The target was a DUF3077 domain-containing protein from Pseudomonadota: MSKKKFHCQAVTHAGIKSISITDDTHHFCLTLEDAGNRLNALKEAIAIGKYPIAMELVNSCAKLMTGPTVKYYVTQHDAEKFLHSLDKALHH

The starting antibody Fv, with heavy (HC) and light (LC) chains each numbered sequentially, was: VH: QVQLQESGPGLVKPSQTLSLTCTVSGYSIISYYADNWIRQHPGKGLEWIGYIFDSGNTYYNPSLKSRVTISRDTSKNQFSLKLSSVTAADTAVYYCARQHGTLGYWGQGTLVTVSS VL: DVVMTQSPLSLPVTLGQPASISCRSSQSLLNEYGENYLEWFQQRPGQSPRLLIYGTSNLESGVPDRFSGSGSGTDFTLKISRVEAEDVGVYYCYQNRFDHPTFGQGTKLEIK

In silico complex, binder last:
């Protein structure tokens, strides 16, 4: 099971806010709604200890509708770091 | 050191609504948790009733879903169970428990008897 | 529902002797990464349940090392290497892999 470190940040493009997620080799643009739903799913999985967390990332922003779907399995070790990064991006 | 304590009536009449509150106290830095209700029938084992996340999302045992509501009052650091239309089969010890990964924090339990 | 079946339901044991409790699930608790969603709880007489073991074999903090857990998939075992008087109580296995968690019916451990 590979360890993944995600970096999340809010970006604005032509007045539209979105969330950038990168994992060293991939970059995704997510709508705020999609990123928020993923934040909620992460919180619930952490709370009830269901690791690894299976998720897919794919671009959901209108300007970046192309690109691969990448499957991830977020381990216990990295889950809270990912959650913190995503939460910070969504709420700052 | 999180502490949980159940409160509510110990005797409920059939067809009424069973209502319990769990008060959470003590020092905690836990940010992501699910608060559970679990019951234990006389001479039987444990049955999971449902949980409520810190977000307010609820999930219930399908066998009880039509009769159960779990809710949260964050201003009082409490969460509650309502079980409607009770019968003698709902007589049990009711536990509240806080889950952060595992079910590590339990209340002392409160017996609720459903009797005429 | 995932049915968790424990054996035996009643377990009389002589002090100082080993004890073994079996738990079988109706569906596999093993994920594709080799992790099983299986926990064991102890309930002493008149007390609330207490977590003993999580992830099949990991002892919760404060649990004596005479307790151990093993198994994978559908078959799991809780062992006590030498039973002490404080070990009297009911032991439950518990799964948390699917839509909602379920408990086994319990095994009552007694000193004979």
């Amino acid at each position: 099971m590979s360890k993944k470190k995600f970096h999340c940040q809010a970006v604005t493009h032509a007045g539209i806010k979105s969330i950038s997620i990168t994992d060293d080799t991939h970059h995704f643009c997510l709508t705020l709604e999609d990123a928020g739903n993923r934040l909620n799913a992460l919180k619930e999985a952490i709370a009830i200890g269901k690791y690894p967390i299976a998720m897919e990332l794919v671009n959901s922003c209108a300007k970046l509708m192309t690109g691969p779907t990448v499957k991830y399995y977020v381990t216990q070790h990295d889950a809270e770091k990912f959650l913190h990064s995503l939460d910070k991006a969504l709420h700052h | 050191q999180v502490q949980l304590q159940e409160s509510g009536p110990g005797l409920v009449k059939p067809s009424q609504t069973l209502s319990l509150t769990c008060t959470v106290s003590g020092y905690s830095i836990i940010s992501y948790y699910a608060d559970n209700w679990i019951r234990q029938h006389p001479g039987k084992g444990l049955e999971w009733i449902g949980y409520i996340f810190d977000s307010g999302n609820t999930y219930y045992n399908p066998s009880l879903k039509s009769r159960v509501t779990i809710s949260r009052d964050t201003s009082k650091n409490q969460f509650s169970l309502k079980l409607s239309s009770v019968t003698a089969a709902d007589t049990a010890v009711y536990y509240c428990a806080r889950q952060h990964g595992t079910l590590g924090y339990w209340g002392q339990g409160t017996l609720v008897t459903v009797s005429s | 529902d995932v049915v968790m079946t424990q054996s035996p339901l009643s377990l009389p044991v002589t002090l100082g002797q080993p004890a073994s409790i079996s738990c079988r699930s109706s569906q596999s608790l093993l994920n594709e990464y080799g992790e099983n969603y299986l926990e064991w709880f102890q309930q002493r007489p008149g007390q609330s349940p207490r977590l003993l073991i999580y992830g099949t074999s990991n002892l919760e903090s404060g649990v004596p090392d005479r307790f151990s857990g093993s198994g994978s998939g559908t078959d799991f075992t809780l062992k006590i290497s030498r039973v002490e008087a404080e070990d009297v109580g009911v032991y439950y296995c518990y799964q948390n892999r699917f839509d909602h968690p379920t408990f086994g019916q319990g095994t009552k451990l007694e000193i004979k």

All structures and binding effects were computed rather than measured, and may be mistaken.

Trial 1 concerned HC Y33Q and HC S55A. The tyrosine had grazed target A47, and the serine target N40 and E44. The pair was predicted to hurt binding severely. No reliable pose emerged, and such light original contacts did not explain the size of the loss.

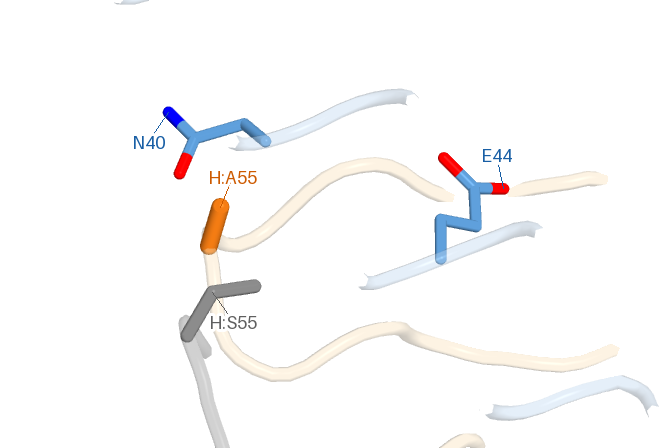
HC S55A near target N40 and E44, with the old side chain gray, the new one orange and target residues blue. Dashes in these pictures mark polar contacts in a single prediction; the description keeps to bonds found in a majority of the models.

Trial 2 combined HC Y51L, HC F53I and LC Y37N. HC Y51 had rested against target I48, HC F53 against target E44, A47 and I48, and LC Y37 against target K50 and Y51, hydrogen-bonding to the latter's backbone. With these mutations, predicted binding got worse. Of the replacements, only HC I53 packed firmly, against target E44. The smaller side chains probably covered less surface than the rings, a loss that new contacts elsewhere did not offset.

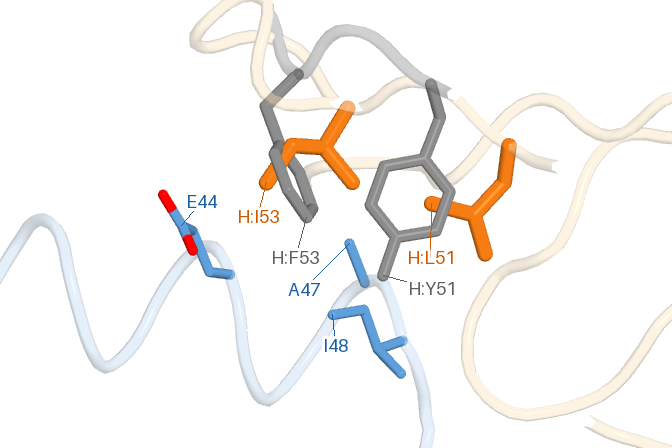
HC F53I and HC Y51L with target E44, A47 and I48.

Trial 3 paired HC Y33H, at the edge of target A47, with HC Y51N, where the ring had met target I48. When introduced into this binder, they greatly impaired predicted binding. The histidine still brushed A47, but the asparagine made no lasting contact, suggesting that hydrophobic cover for I48 mattered.

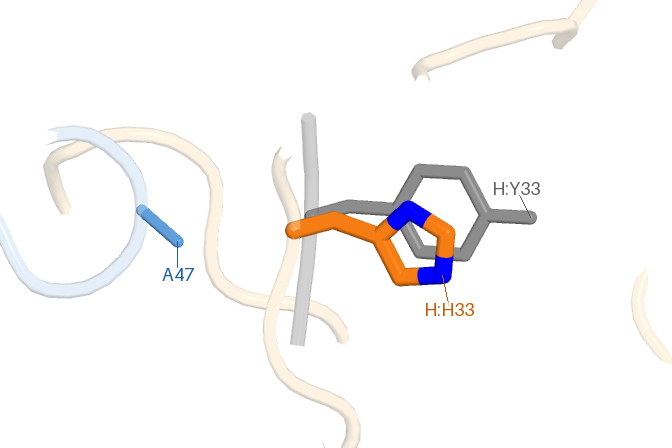
HC Y33H beside target A47.

Trial 4 made HC F53E, LC E32L and LC E35I. The phenylalanine had covered target E44, A47 and I48, while the glutamates had skimmed target Y73 and P52, respectively. The set was a large loss for predicted binding. No dependable pose was found, possibly because a carboxylate beside target E44 traded packing for charge repulsion.

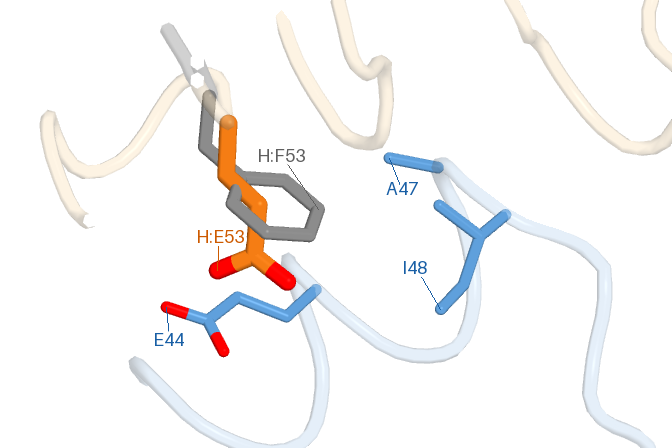
HC F53E laid onto the earlier design's pose, with target E44, A47 and I48.

Trial 5 concerned HC Y51K and LC F98V. The tyrosine had lain against target I48, and the phenylalanine had shared a backbone hydrogen bond with target K50. The mutations were predicted to hurt binding badly. The antibody could not be placed with confidence, but a charged lysine would plausibly be a poor partner for nonpolar I48.

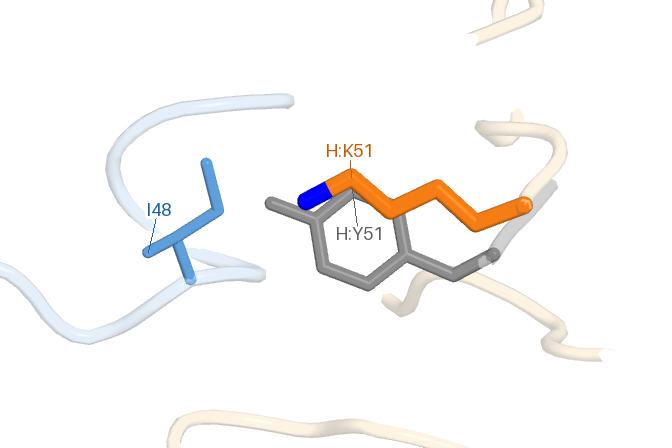
HC Y51K beside target I48.

Trial 6 combined HC G101I and LC N96E, whose original residues had hydrogen-bonded to the backbones of target A47 and I48, respectively. Here, predicted binding got much worse. No trustworthy pose resulted. A branched side chain may have blocked the close approach that glycine allowed, and a glutamate side chain cannot normally donate a hydrogen bond as asparagine can.

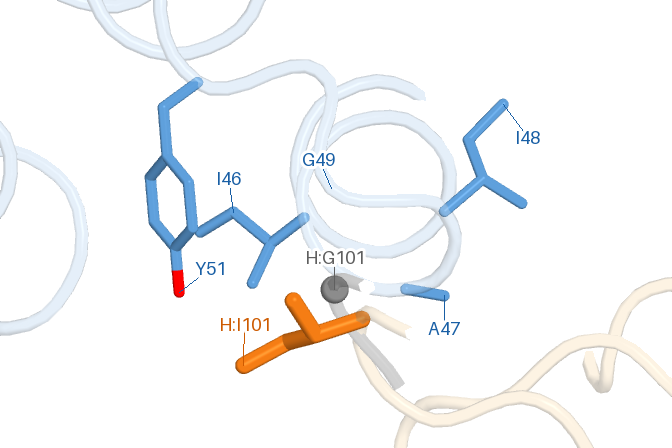
HC G101I with target I46, A47, I48, G49 and Y51.

Trial 7 made HC Y33W and HC N57Y. The tyrosine had lightly touched target A47, and the asparagine had hydrogen-bonded to target E44. Once introduced, the pair impaired predicted binding. Tryptophan gained no firmer hold on A47, and the new tyrosine only grazed E44, so the lost hydrogen bond was a likely cause.

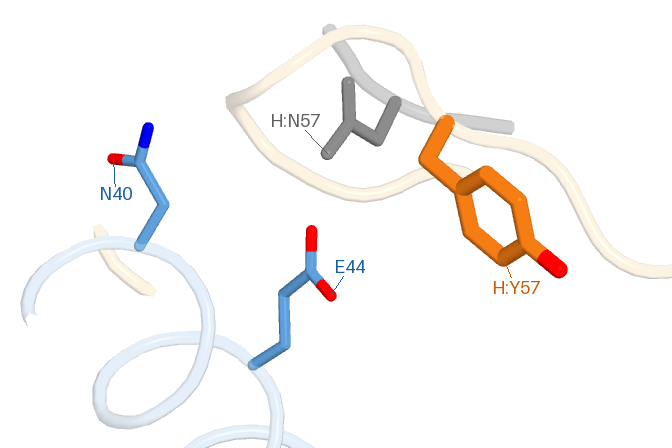
HC N57Y with target N40 and E44.

Trial 8 paired HC F53L, at the ring covering target E44, A47 and I48, with HC Y59P, at a hydrogen-bond partner of E44. This was a loss for predicted binding. Leucine packed only against E44, proline made no stable contact, and HC N57 lost its bond to E44, although some contacts formed elsewhere. Reduced coverage of the target helix or backbone distortion by proline could have been responsible.

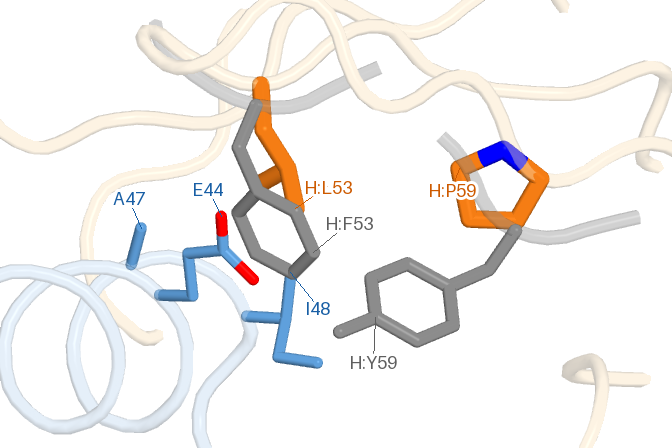
HC F53L and HC Y59P with target E44, A47 and I48.

Trial 9 concerned HC D35W and HC H100Y. The aspartate had made no persistent target contact, and the histidine had just reached target A47. The pair was predicted to help binding and was carried forward. HC Y100 lay against target I46 and hydrogen-bonded to target E80, while HC N57 added packing against target E44 and LC N96 switched its hydrogen bond from target I48 to K50. Tyrosine's ring and hydroxyl probably suited this mixed nonpolar and acidic patch, though HC W35, still without steady contact, may have contributed indirectly.

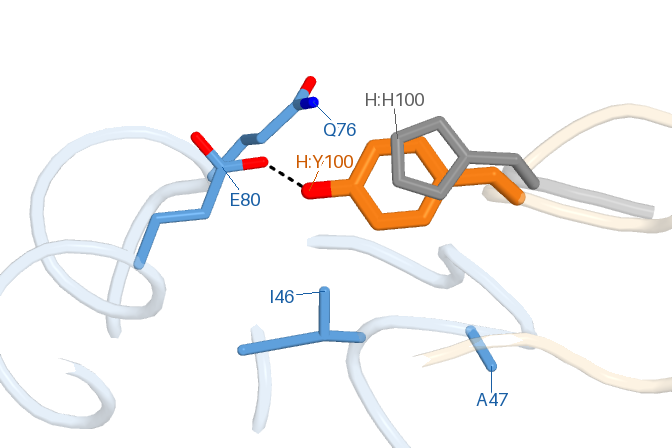
HC H100Y with target I46, A47, Q76 and E80.

Trial 10 added HC G101N and LC N31D to the best design so far. The glycine had bonded backbone to backbone with target A47, and LC N31 had brushed target Y51 and P52. With this pair, predicted binding got worse. HC N101 kept the bond and added packing against target G49, while LC D31 grazed only Y51. These contacts did not clearly explain the decline.

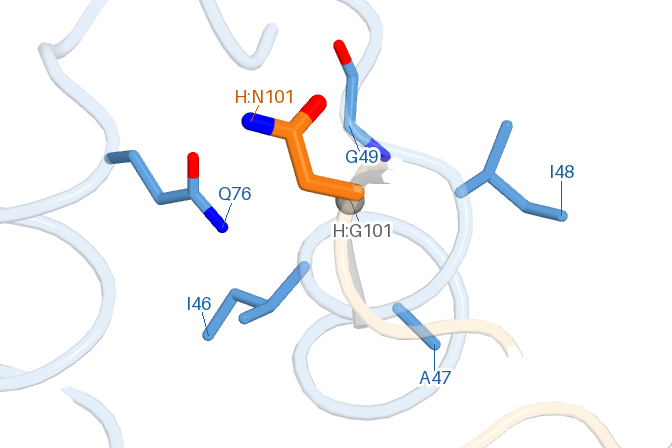
HC G101N with target I46, A47, I48, G49 and Q76.

Trial 11 combined HC Y32L, where the ring had leaned on target K43 and L83, with LC N31Q, on the fringe of target Y51 and P52. In this binder, they impaired predicted binding. Leucine retained both partners and glutamine settled against P52, so no obvious cause appeared, although a flat ring may have fitted better than leucine.

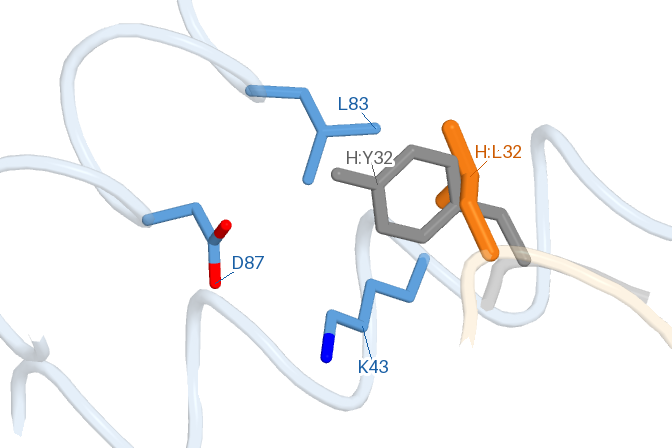
HC Y32L with target K43, L83 and D87.

Trial 12 made HC Y100R and LC R97A. The tyrosine had engaged target I46 and E80, and LC R97 had shared a backbone hydrogen bond with target K50. The result was a loss for predicted binding. HC R100 still packed against I46 and formed a salt bridge with E80, but the alanine scarcely reached K50. The charge pair apparently did not make up for the missing ring and backbone bond.

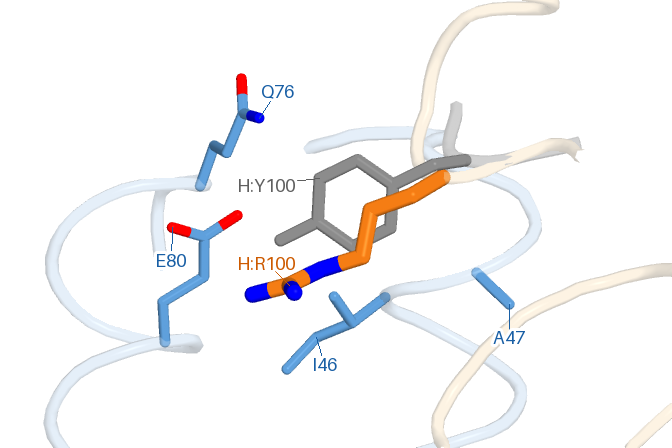
HC Y100R with target I46, A47, Q76 and E80.

Trial 13 concerned HC Y32F and LC N96D. The tyrosine had rested on target K43 and L83, and the asparagine had made a backbone hydrogen bond with target K50. The pair was predicted to hurt binding. Those contacts persisted and the aspartate added a salt bridge to K50, leaving the result unexplained. Removing the hydroxyl or partly burying a charge might have been costly.

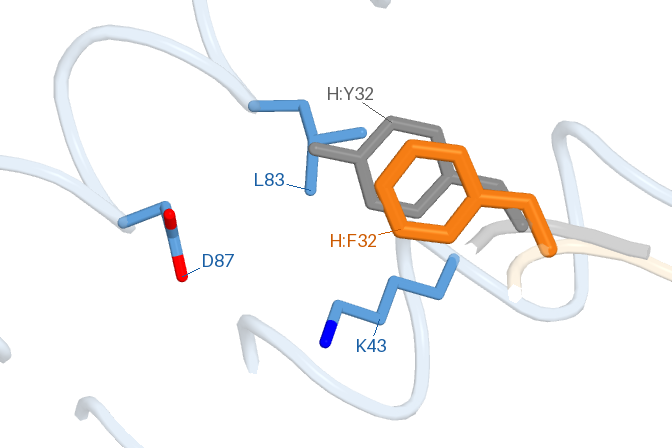
HC Y32F with target K43, L83 and D87.

Trial 14 paired HC Y100R, at the contact with target I46 and E80, with LC L38V, at a position lacking steady contact. For this combination, predicted binding got worse. Arginine formed a salt bridge with E80 but lost the I46 packing, valine stayed off the target, and LC R97 lost its bond to target K50. Together with trial 12, this suggested a preference for tyrosine, although neither trial isolated it.

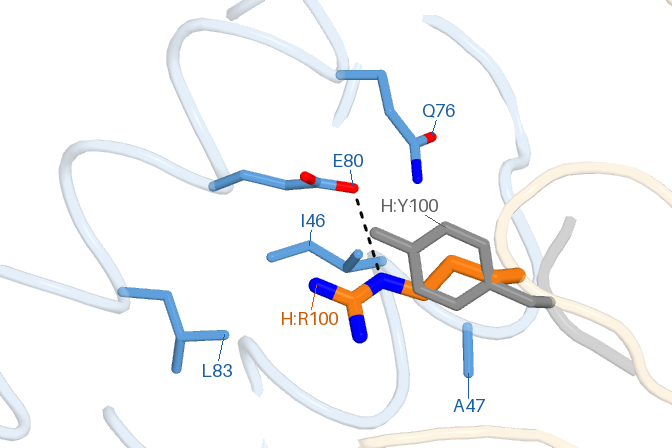
HC Y100R with target I46, A47, Q76, E80 and L83.

Trial 15 combined HC D54G, HC Y59N and HC T102R. Of the original residues, only the tyrosine had touched the target, faintly, at E44. When introduced, the three improved predicted binding and were retained. None made a stable target contact, but HC I30 gained a backbone hydrogen bond with target K43. A shift in loop shape or less negative charge near E44 may have helped.

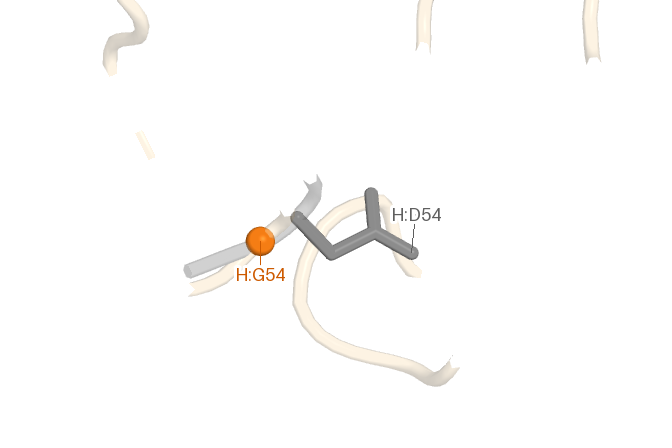
HC D54G, with no target residue close enough to be drawn.

Trial 16 made HC Y33N and LC Y37D. The HC tyrosine had skimmed target A47, and the LC tyrosine had pressed against target K50. This was a large loss for predicted binding. Asparagine still grazed A47, while aspartate only brushed target G49, K50 and Y51. Despite gains elsewhere, HC contacts with target N40, K43 and I46 were lost, suggesting that one or both rings helped seat the antibody.

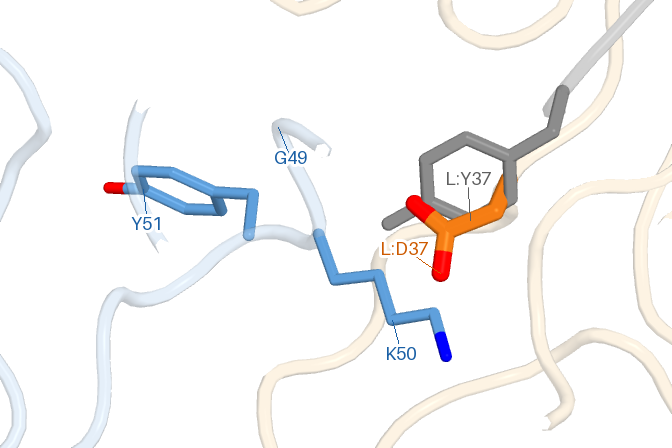
LC Y37D with target G49, K50 and Y51.

Trial 17 concerned LC N31D and LC E35N, at positions that had each lightly touched target Y51. They were predicted to help binding and were kept. LC N35 hydrogen-bonded to the Y51 backbone, while LC D31 remained marginal. Since LC N31D had also appeared in the unfavorable trial 10, the new amide was the likelier contributor, though it was not tested alone.

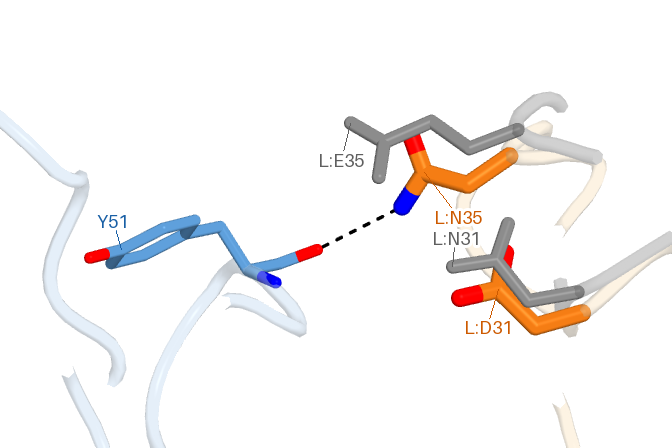
LC E35N and LC N31D beside target Y51.

The best design overall carried HC D35W, D54G, Y59N, H100Y and T102R with LC N31D and E35N, and was predicted to bind far better than the starting antibody: VH: QVQLQESGPGLVKPSQTLSLTCTVSGYSIISYYAWNWIRQHPGKGLEWIGYIFGSGNTNYNPSLKSRVTISRDTSKNQFSLKLSSVTAADTAVYYCARQYGRLGYWGQGTLVTVSS VL: DVVMTQSPLSLPVTLGQPASISCRSSQSLLDEYGNNYLEWFQQRPGQSPRLLIYGTSNLESGVPDRFSGSGSGTDFTLKISRVEAEDVGVYYCYQNRFDHPTFGQGTKLEIK

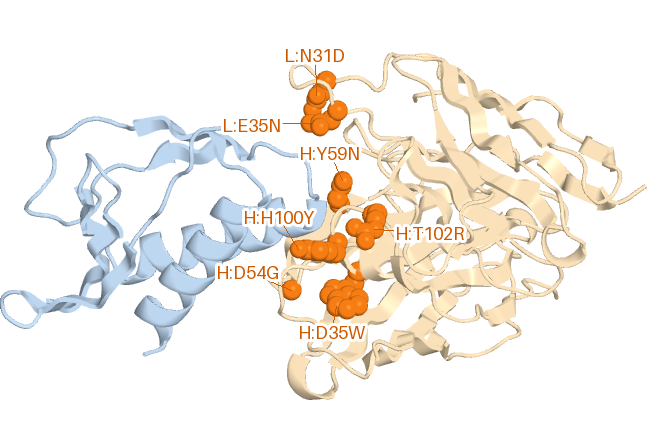
The final complex, with the target pale blue, the binder pale orange and side chains differing from the start as orange spheres.

Although mutations were always tested in groups, the predictions broadly favored aromatic coverage of the target's helices and adjoining loop. HC Y32 covered target K43, I46 and L83, HC Y51 and F53 shared the patch around target I48, and LC Y37 and Y33 met target K50 and P52, respectively. HC Y100 combined packing on target I46 with hydrogen bonds to target Q76 and E80. Small polar side chains suited other sites, with HC S55 and N57 at target E44 and LC N35 at the backbone of target Y51. Backbone bonds tied HC G101 to target A47, and LC N96 and R97 to target K50. The predictions disfavored designs that replaced the packing rings with smaller or charged side chains, enlarged HC G101 or N57, or exchanged neutral contacts for salt bridges to target E80 or K50.